# Reading the interface between a minibinder and a bacterial dehydratase

The binder covers a patch of β-strands and neighbouring loops where hydrophobic side chains lie beside exposed backbone groups. This surface belongs to the target, 3-hydroxymyristoyl/3-hydroxydecanoyl-(acyl carrier protein) dehydratase from Lacticaseibacillus.

Target sequence: MMVMDTQTIQELIPNRYPIFYIDRVTDLVPDQSITAERYVSATDETLAPGTWQLPSTLIIETLAQAASILILKSPQFAGKTAYLASIGAADFLQPVTAGSIMELRVDMTKVRANMGIVATQALVDGQVAVTAELHFIVSPQVNA

Starting minibinder, 93 residues: RSRLRDFLDYDFEDMELAKAMQGRDEDGNFYLFFLFYSESGEYAVVVITGSAAADPQGYLVADILSTRVLEVTKEEFENMTPEEGLELVEENQ

The binder's strands lay hydrophobic side chains over target Tyr83, Ala85, Ile137 and Val142, while a loop near its N-terminus covers target Ser86, Met115 and His135. All structures and binding outcomes described here come from computation, not measurement. Each step alters the best design so far, initially the starting design, and is compared with it.

Step 1. T67Y replaces binder Thr67, a strand residue that rests against target Ala85 and hydrogen-bonds to its backbone. The T67Y variant is predicted to bind the target far worse and is dropped. It cannot be placed reliably on the target, so its contacts are unknown. Tyrosine also has a hydroxyl, but probably holds it too far out to reach the same backbone group.

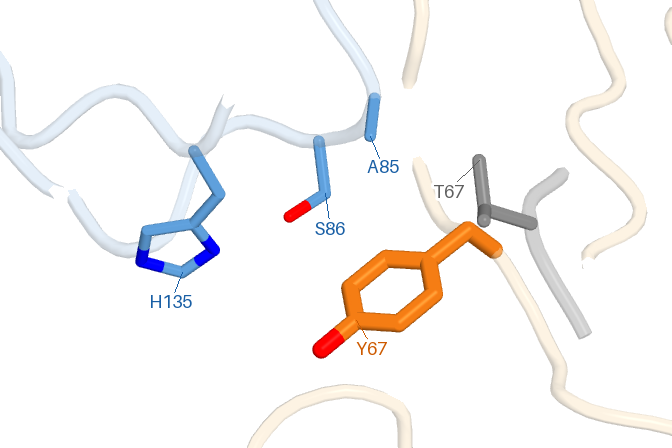
T67Y near target Ala85, Ser86 and His135, with the old side chain in gray, the new one in orange and target residues in blue. Throughout, dashed lines are the polar contacts of just the one model drawn; the discussion ignores those that don't recur across predictions.

Step 2. F34V shrinks binder Phe34, a strand residue whose ring lies among target Tyr83, Ile137, Ser139 and Val142. Predicted binding after F34V is far worse than that of the best design so far, so Phe34 stays. No dependable complex emerges. Valine is hydrophobic too, but is likely too short to span this patch.

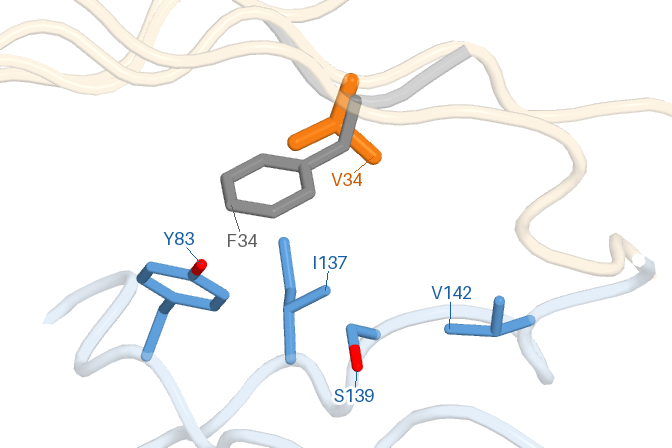
F34V with target Tyr83, Ile137, Ser139 and Val142.

Step 3. T67I exchanges the binder threonine bonded to the backbone of target Ala85 for another β-branched residue. Variant T67I is predicted to be strongly affinity-lowering and is set aside, its placement unresolved. Isoleucine keeps threonine's branching but lacks its hydroxyl, which suggests that the hydrogen bond matters, although the extra size may also count.

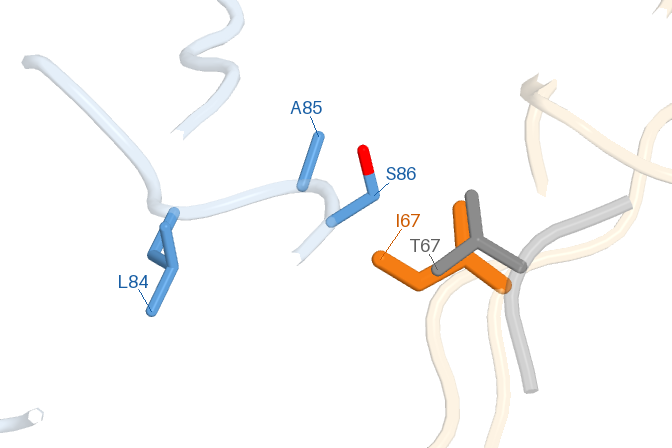
T67I beside target Leu84, Ala85 and Ser86.

Step 4. F34Y adds a hydroxyl to the binder ring that meets target Tyr83, Ile137, Ser139 and Val142. The F34Y variant is expected to bind much more weakly and is not kept. Its bound arrangement is uncertain. The site may have no room for the added oxygen, or may bury it without a hydrogen-bond partner.

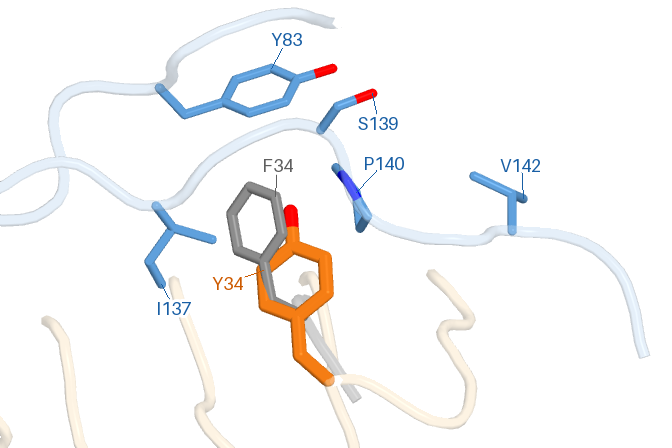
F34Y among target Tyr83, Ile137, Ser139, Pro140 and Val142.

Step 5. F7N puts a small amide in place of binder Phe7, a loop residue touching target Ala85, Ser86, Met115 and His135. Computed binding after F7N falls far below that of the best design so far, and Phe7 is retained. Asn7 makes no lasting contact. Binder Leu8 also loses target His135, and binder Phe12 and Phe36 lose target Met115, although binder Ala20 gains target Val142. The ring appears to position its neighbours as well as making contacts of its own.

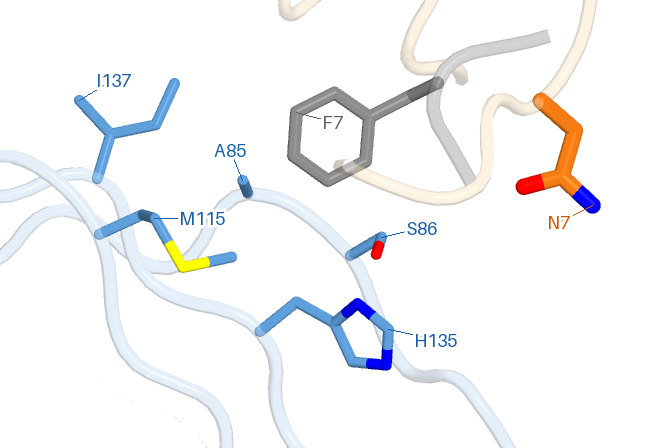
F7N with target Ala85, Ser86, Met115, His135 and Ile137.

Step 6. T67W puts the largest side chain where binder Thr67 meets target Ala85. Variant T67W is modelled as sharply affinity-lowering and is discarded. There is no trustworthy complex to inspect, but an indole probably neither fits threonine's space nor reproduces its hydrogen bond.

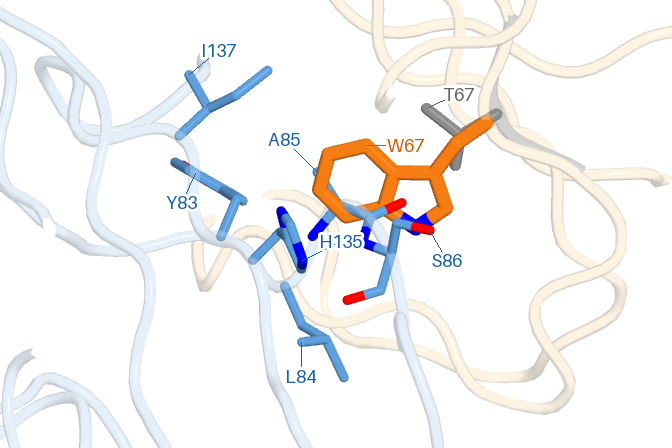
T67W laid onto the earlier design's pose, near target Tyr83, Leu84, Ala85, Ser86 and His135.

Step 7. F34M trades the binder ring lying against target Tyr83 and Ile137 for a flexible hydrophobic chain. The F34M variant is predicted to bind far worse and is left behind. Its position on the target is unsettled. Methionine often adapts to a nonpolar pocket, so this result hints that the site needs a flat, rigid shape too.

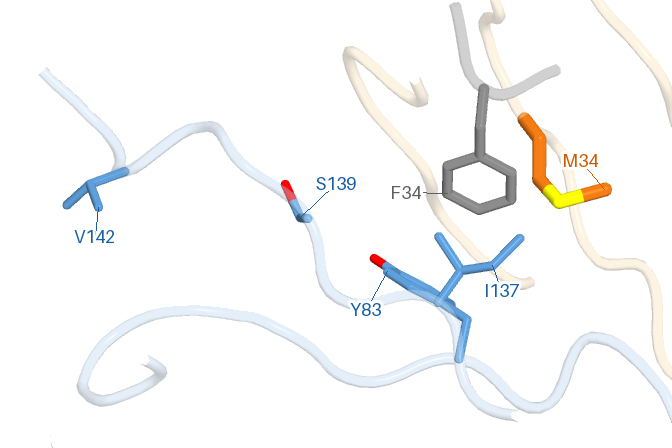
F34M beside target Tyr83, Ile137, Ser139 and Val142.

Step 8. F34R brings a positive charge to the same binder position, where phenylalanine covers target Tyr83, Ile137, Ser139 and Val142. Modelled binding after F34R is much worse than that of the best design so far, which stands. No reliable binding mode is found. Burying arginine means stripping water from its charge, and these target residues offer no carboxylate to offset that likely cost.

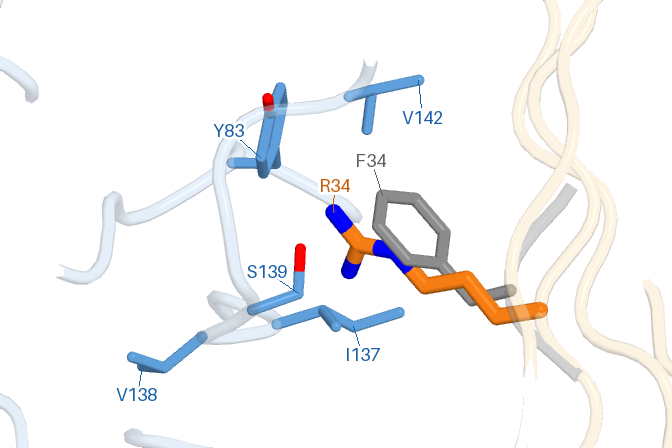
F34R laid onto the earlier design's pose, with target Tyr83, Ile137, Val138, Ser139 and Val142.

Step 9. F7I/L17H/F34V/Y59L alters the binder rings over target Met115 and Tyr83, at positions 7 and 34 respectively. It also replaces binder Leu17, a strand residue touching target Asn114 and Ser139, and binder Tyr59, a loop residue with no consistent contact in this design. The combination is predicted to be strongly affinity-lowering and is dropped. Its contacts cannot be read reliably. F34V was damaging alone and could account for the result, so little can be concluded about the others.

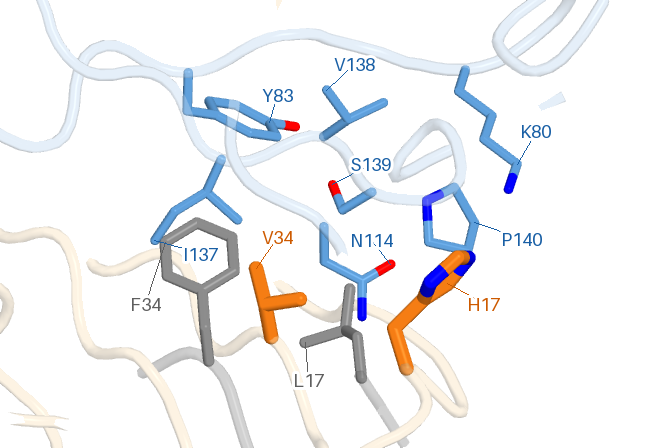
L17H and F34V with target residues including Tyr83, Asn114, Ile137 and Ser139.

Step 10. K19E reverses the charge of binder Lys19, a strand residue with no persistent target contact. The K19E variant is predicted to bind the target better and becomes the best design so far. Glu19 does not engage the target either, though a backbone hydrogen bond appears between binder Phe12 and target Arg112. Contacts at position 19 do not explain the gain; a longer-range electrostatic effect or a shift within the binder is possible.

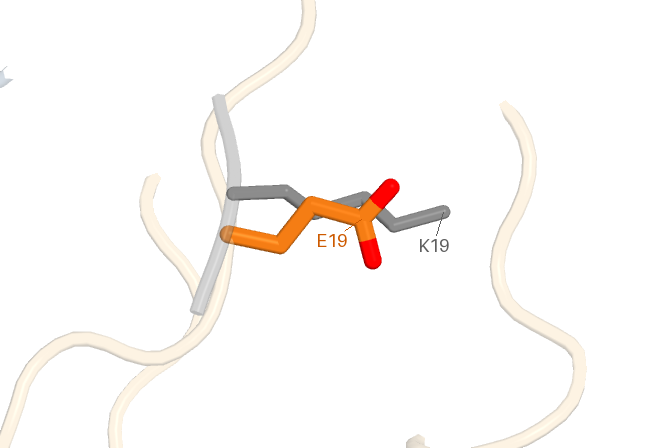
K19E, with no target residue near enough to be drawn.

Step 11. Q57N shortens binder Gln57, a loop residue that has no regular target partner at this stage. Predicted binding after Q57N is on par with that of the best design so far, so the substitution is not adopted here. Asn57 likewise finds no partner. The bond between binder Phe12 and target Arg112 disappears at no evident cost, suggesting that it contributes little.

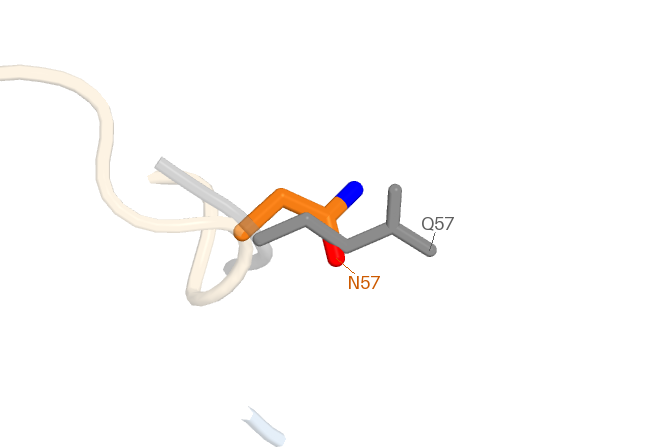
Q57N, with no target residue within drawing distance.

Step 12. T67L places a purely hydrophobic side chain where binder Thr67 bonds to the backbone of target Ala85. Variant T67L is computed to be severely affinity-lowering, and Thr67 stays. The variant has no well-defined placement. Leucine, isoleucine, tyrosine and tryptophan all add bulk while removing the close-set hydroxyl, so either change could underlie their shared result.

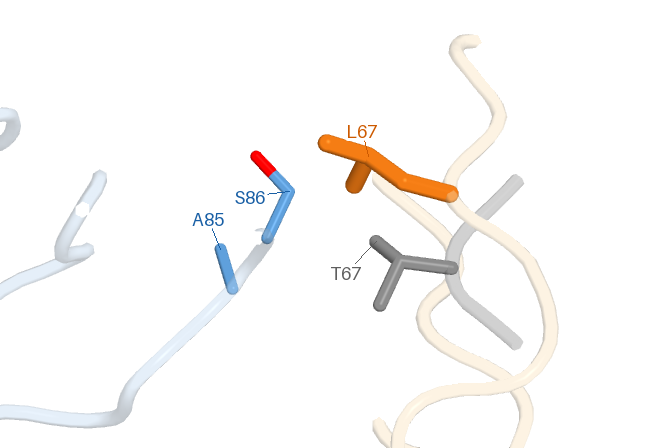
T67L next to target Ala85 and Ser86.

Step 13. A62S adds a hydroxyl to binder Ala62, a loop residue that touches target Glu61 and forms a backbone hydrogen bond with it. The A62S variant is expected to bind better and is carried forward with K19E. Ser62 only grazes target Thr57. Elsewhere, binder Gln22 gains a hydrogen bond to the backbone of target Val142, and binder Gln57 meets and hydrogen-bonds to target Gln141. Binder Phe12 loses its bond to target Arg112, and binder Tyr59 loses a contact with target Pro14. The benefit seems indirect, perhaps arising from the loop settling differently.

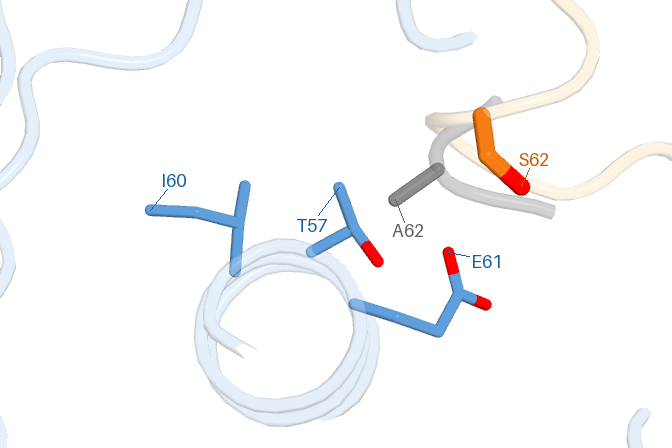
A62S near target Thr57, Ile60 and Glu61.

Step 14. S51H/Q57N/G58N/L60S changes several binder loop residues. Ser51 and Gly58 have no stable contacts, Gln57 hydrogen-bonds to target Gln141 and the backbone of target Val142, and Leu60 lies against target Ile19 and Glu61. Predicted binding after these substitutions is better than that of the best design so far, and all are kept. Binder Asn57 now hydrogen-bonds to target Tyr83 instead of Gln141, while still touching Gln141 and bonding to Val142. Binder Asn58 meets target Pro14 and bonds to its backbone. Binder Ser60 keeps only target Glu61, binder His51 stays unengaged, and binder Tyr59 loses contact with target Tyr83. The new hydrogen bonds plausibly help, but no single substitution can be credited; Q57N alone was neutral in an earlier background.

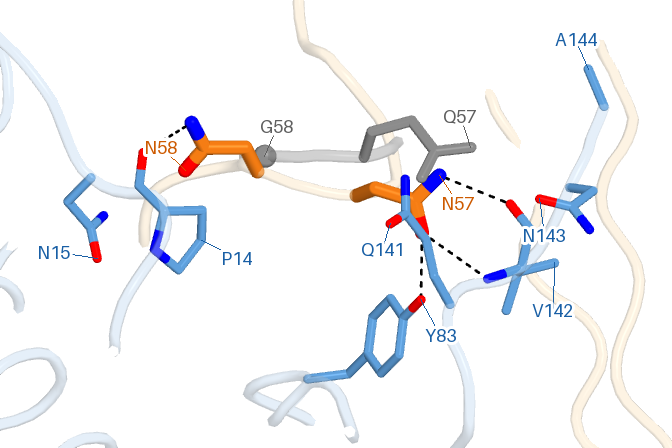
Q57N and G58N with target residues including Pro14, Asn15, Tyr83, Gln141 and Val142.

Step 15. F12Y adds a hydroxyl to binder Phe12, a loop residue resting on target Met115. Variant F12Y is predicted to be affinity-preserving and is not taken up. Tyr12 keeps that contact, and binder Asn58 gains a hydrogen bond to target Asn15. Unlike position 34, this site may leave the added hydroxyl in solvent, where it costs and earns little.

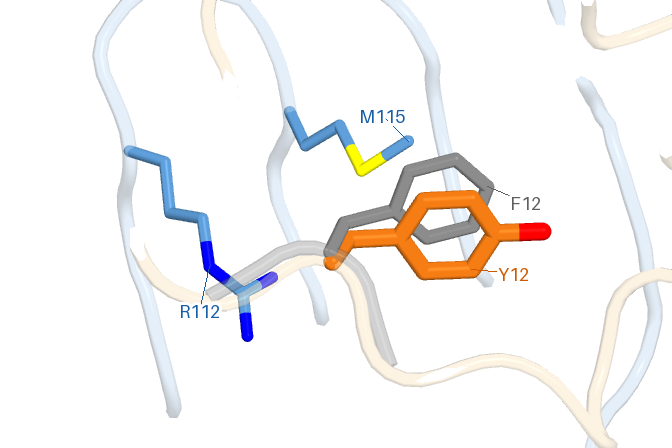
F12Y beside target Arg112 and Met115.

Step 16. D9P/Y10F/Q22Y/N58T replaces binder loop residues Asp9 and Tyr10, which lack steady contacts, and binder Asn58, bonded to the backbone of target Pro14. It also replaces binder Gln22, a strand residue that lies along target Val142, Asn143 and Ala144 and bonds to the Val142 backbone. The variant is predicted to bind far worse and is discarded. Pro9 reaches target His135 and Phe10 brushes target Ile117, while Tyr22 and Thr58 stay in contact without their predecessors' hydrogen bonds. Binder Tyr59 regains target Tyr83, but binder Leu8 loses target Gly88, and binder Ala20 and Phe34 lose target Val142. The lost bonds and a loop stiffened by proline may both contribute.

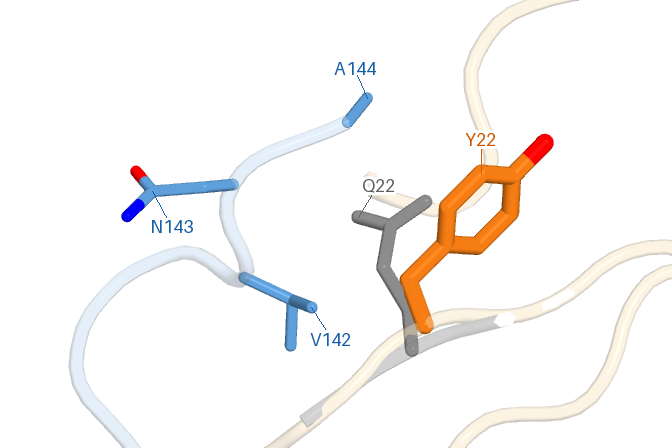
Q22Y with target Val142, Asn143 and Ala144.

Step 17. Y59L replaces binder Tyr59, which in the current design hydrogen-bonds to the backbone of target Leu84. Computed binding after Y59L is worse than that of the best design so far, so Tyr59 stays. Leu59 only skims target Asn15 and Glu61. Binder Asn57 trades its bonds to target Tyr83 and Val142 for bonding to Gln141, and binder Ile48 loses target Ala85. Tyrosine's long reach and hydroxyl probably anchor this loop in a way that leucine cannot.

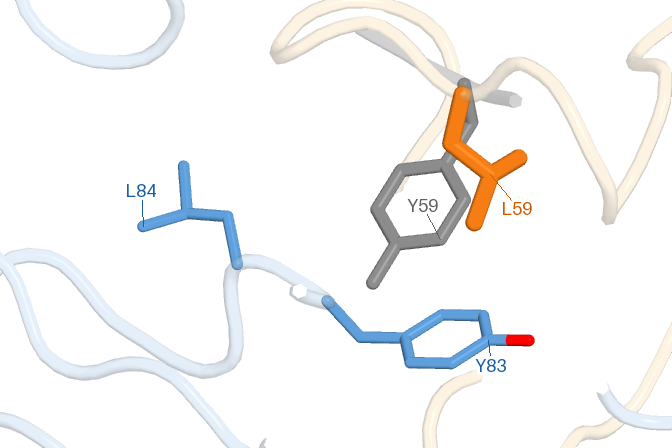
Y59L near target Tyr83 and Leu84.

Step 18. F7Y/A20L/L32I/F34Q changes binder Phe7, over target Ala85 and His135, together with binder strand residues Ala20, Leu32 and Phe34. All three strand residues touch target Val142, and the latter two also touch target Tyr83. The set is modelled as strongly affinity-lowering and is dropped. No credible bound structure results. A polar glutamine at position 34 is a reasonable suspect given the other replacements there, but its effect is not isolated.

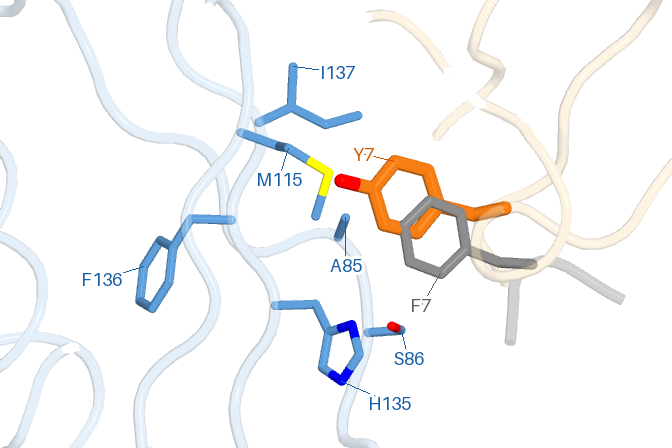
F7Y with target Ala85, Ser86, Met115, His135, Phe136 and Ile137.

Step 19. F7I/L17M/Q22F/T67I replaces binder Phe7 over target Ala85, Ser86, Met115 and His135, and binder Leu17 beside target Asn114 and Ser139. It also replaces binder Gln22 and Thr67, bonded to the backbones of target Val142 and Ala85 respectively. The variant is expected to bind far worse and is not kept. Met17 preserves leucine's contacts, including a backbone hydrogen bond to target Asn114, but Ile7 reaches only target Ala85. Phe22 and Ile67 touch the target without hydrogen-bonding. Binder Leu8 loses target His135, and binder Ala20 and Phe34 lose target Val142. Hydrophobic contact apparently cannot make up for the missing bonds and the ring at position 7, though the individual effects are inseparable.

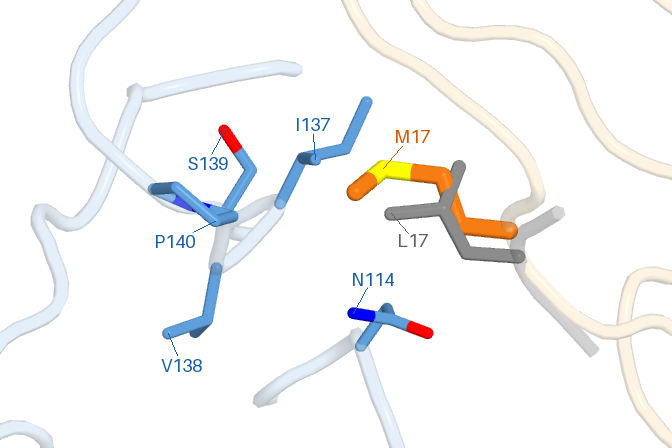
L17M beside target Asn114, Ile137, Val138, Ser139 and Pro140.

The best design overall comes from step 14 and carries K19E/S51H/Q57N/G58N/L60S/A62S. It is predicted to bind far better than the starting design, and its interface is modelled with confidence.

Final sequence: RSRLRDFLDYDFEDMELAEAMQGRDEDGNFYLFFLFYSESGEYAVVVITGHAAADPNNYSVSDILSTRVLEVTKEEFENMTPEEGLELVEENQ

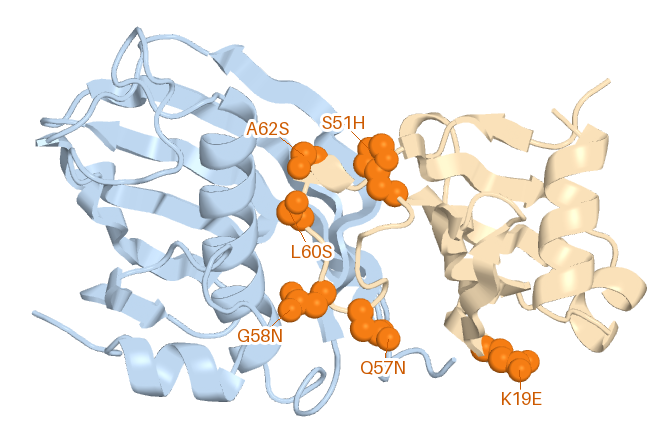
The whole final complex, with the target in pale blue, the binder in pale orange and side chains that differ from the start as orange spheres.

Against this target, the predictions favor a closely fitted hydrophobic centre. Binder Phe34 covers target Tyr83, Ile137, Ser139 and Val142, and none of the smaller, more flexible, hydroxylated or charged replacements tried is tolerated. Binder Phe7 supplies a similar ring over target Ala85, Met115 and His135. Binder Leu8, Leu17, Leu32, Phe36, Val46, Ile48, Val61 and Ile64 extend the nonpolar surface, though none is tested alone. Binder position 12 accepts either phenylalanine or tyrosine.

Around that centre, the predictions favor polar side chains of suitable length to reach the target's backbone: binder Thr67 to target Ala85, binder Gln22 to target Val142, binder Tyr59 to target Leu84, and binder Asn58 to target Pro14. Binder Asn57 bridges target Tyr83 and Val142. The support for these residues at positions 22, 57 and 58 comes from combined substitutions and is less direct.

The predictions argue against reshaping the central phenylalanines, enlarging Thr67, or trading hydrogen bonds for hydrophobic bulk. They favor leaving the centre intact and making polar changes around it, with glutamate at binder position 19 and small polar side chains in the binder loop spanning positions 57 to 62, while keeping its Tyr59.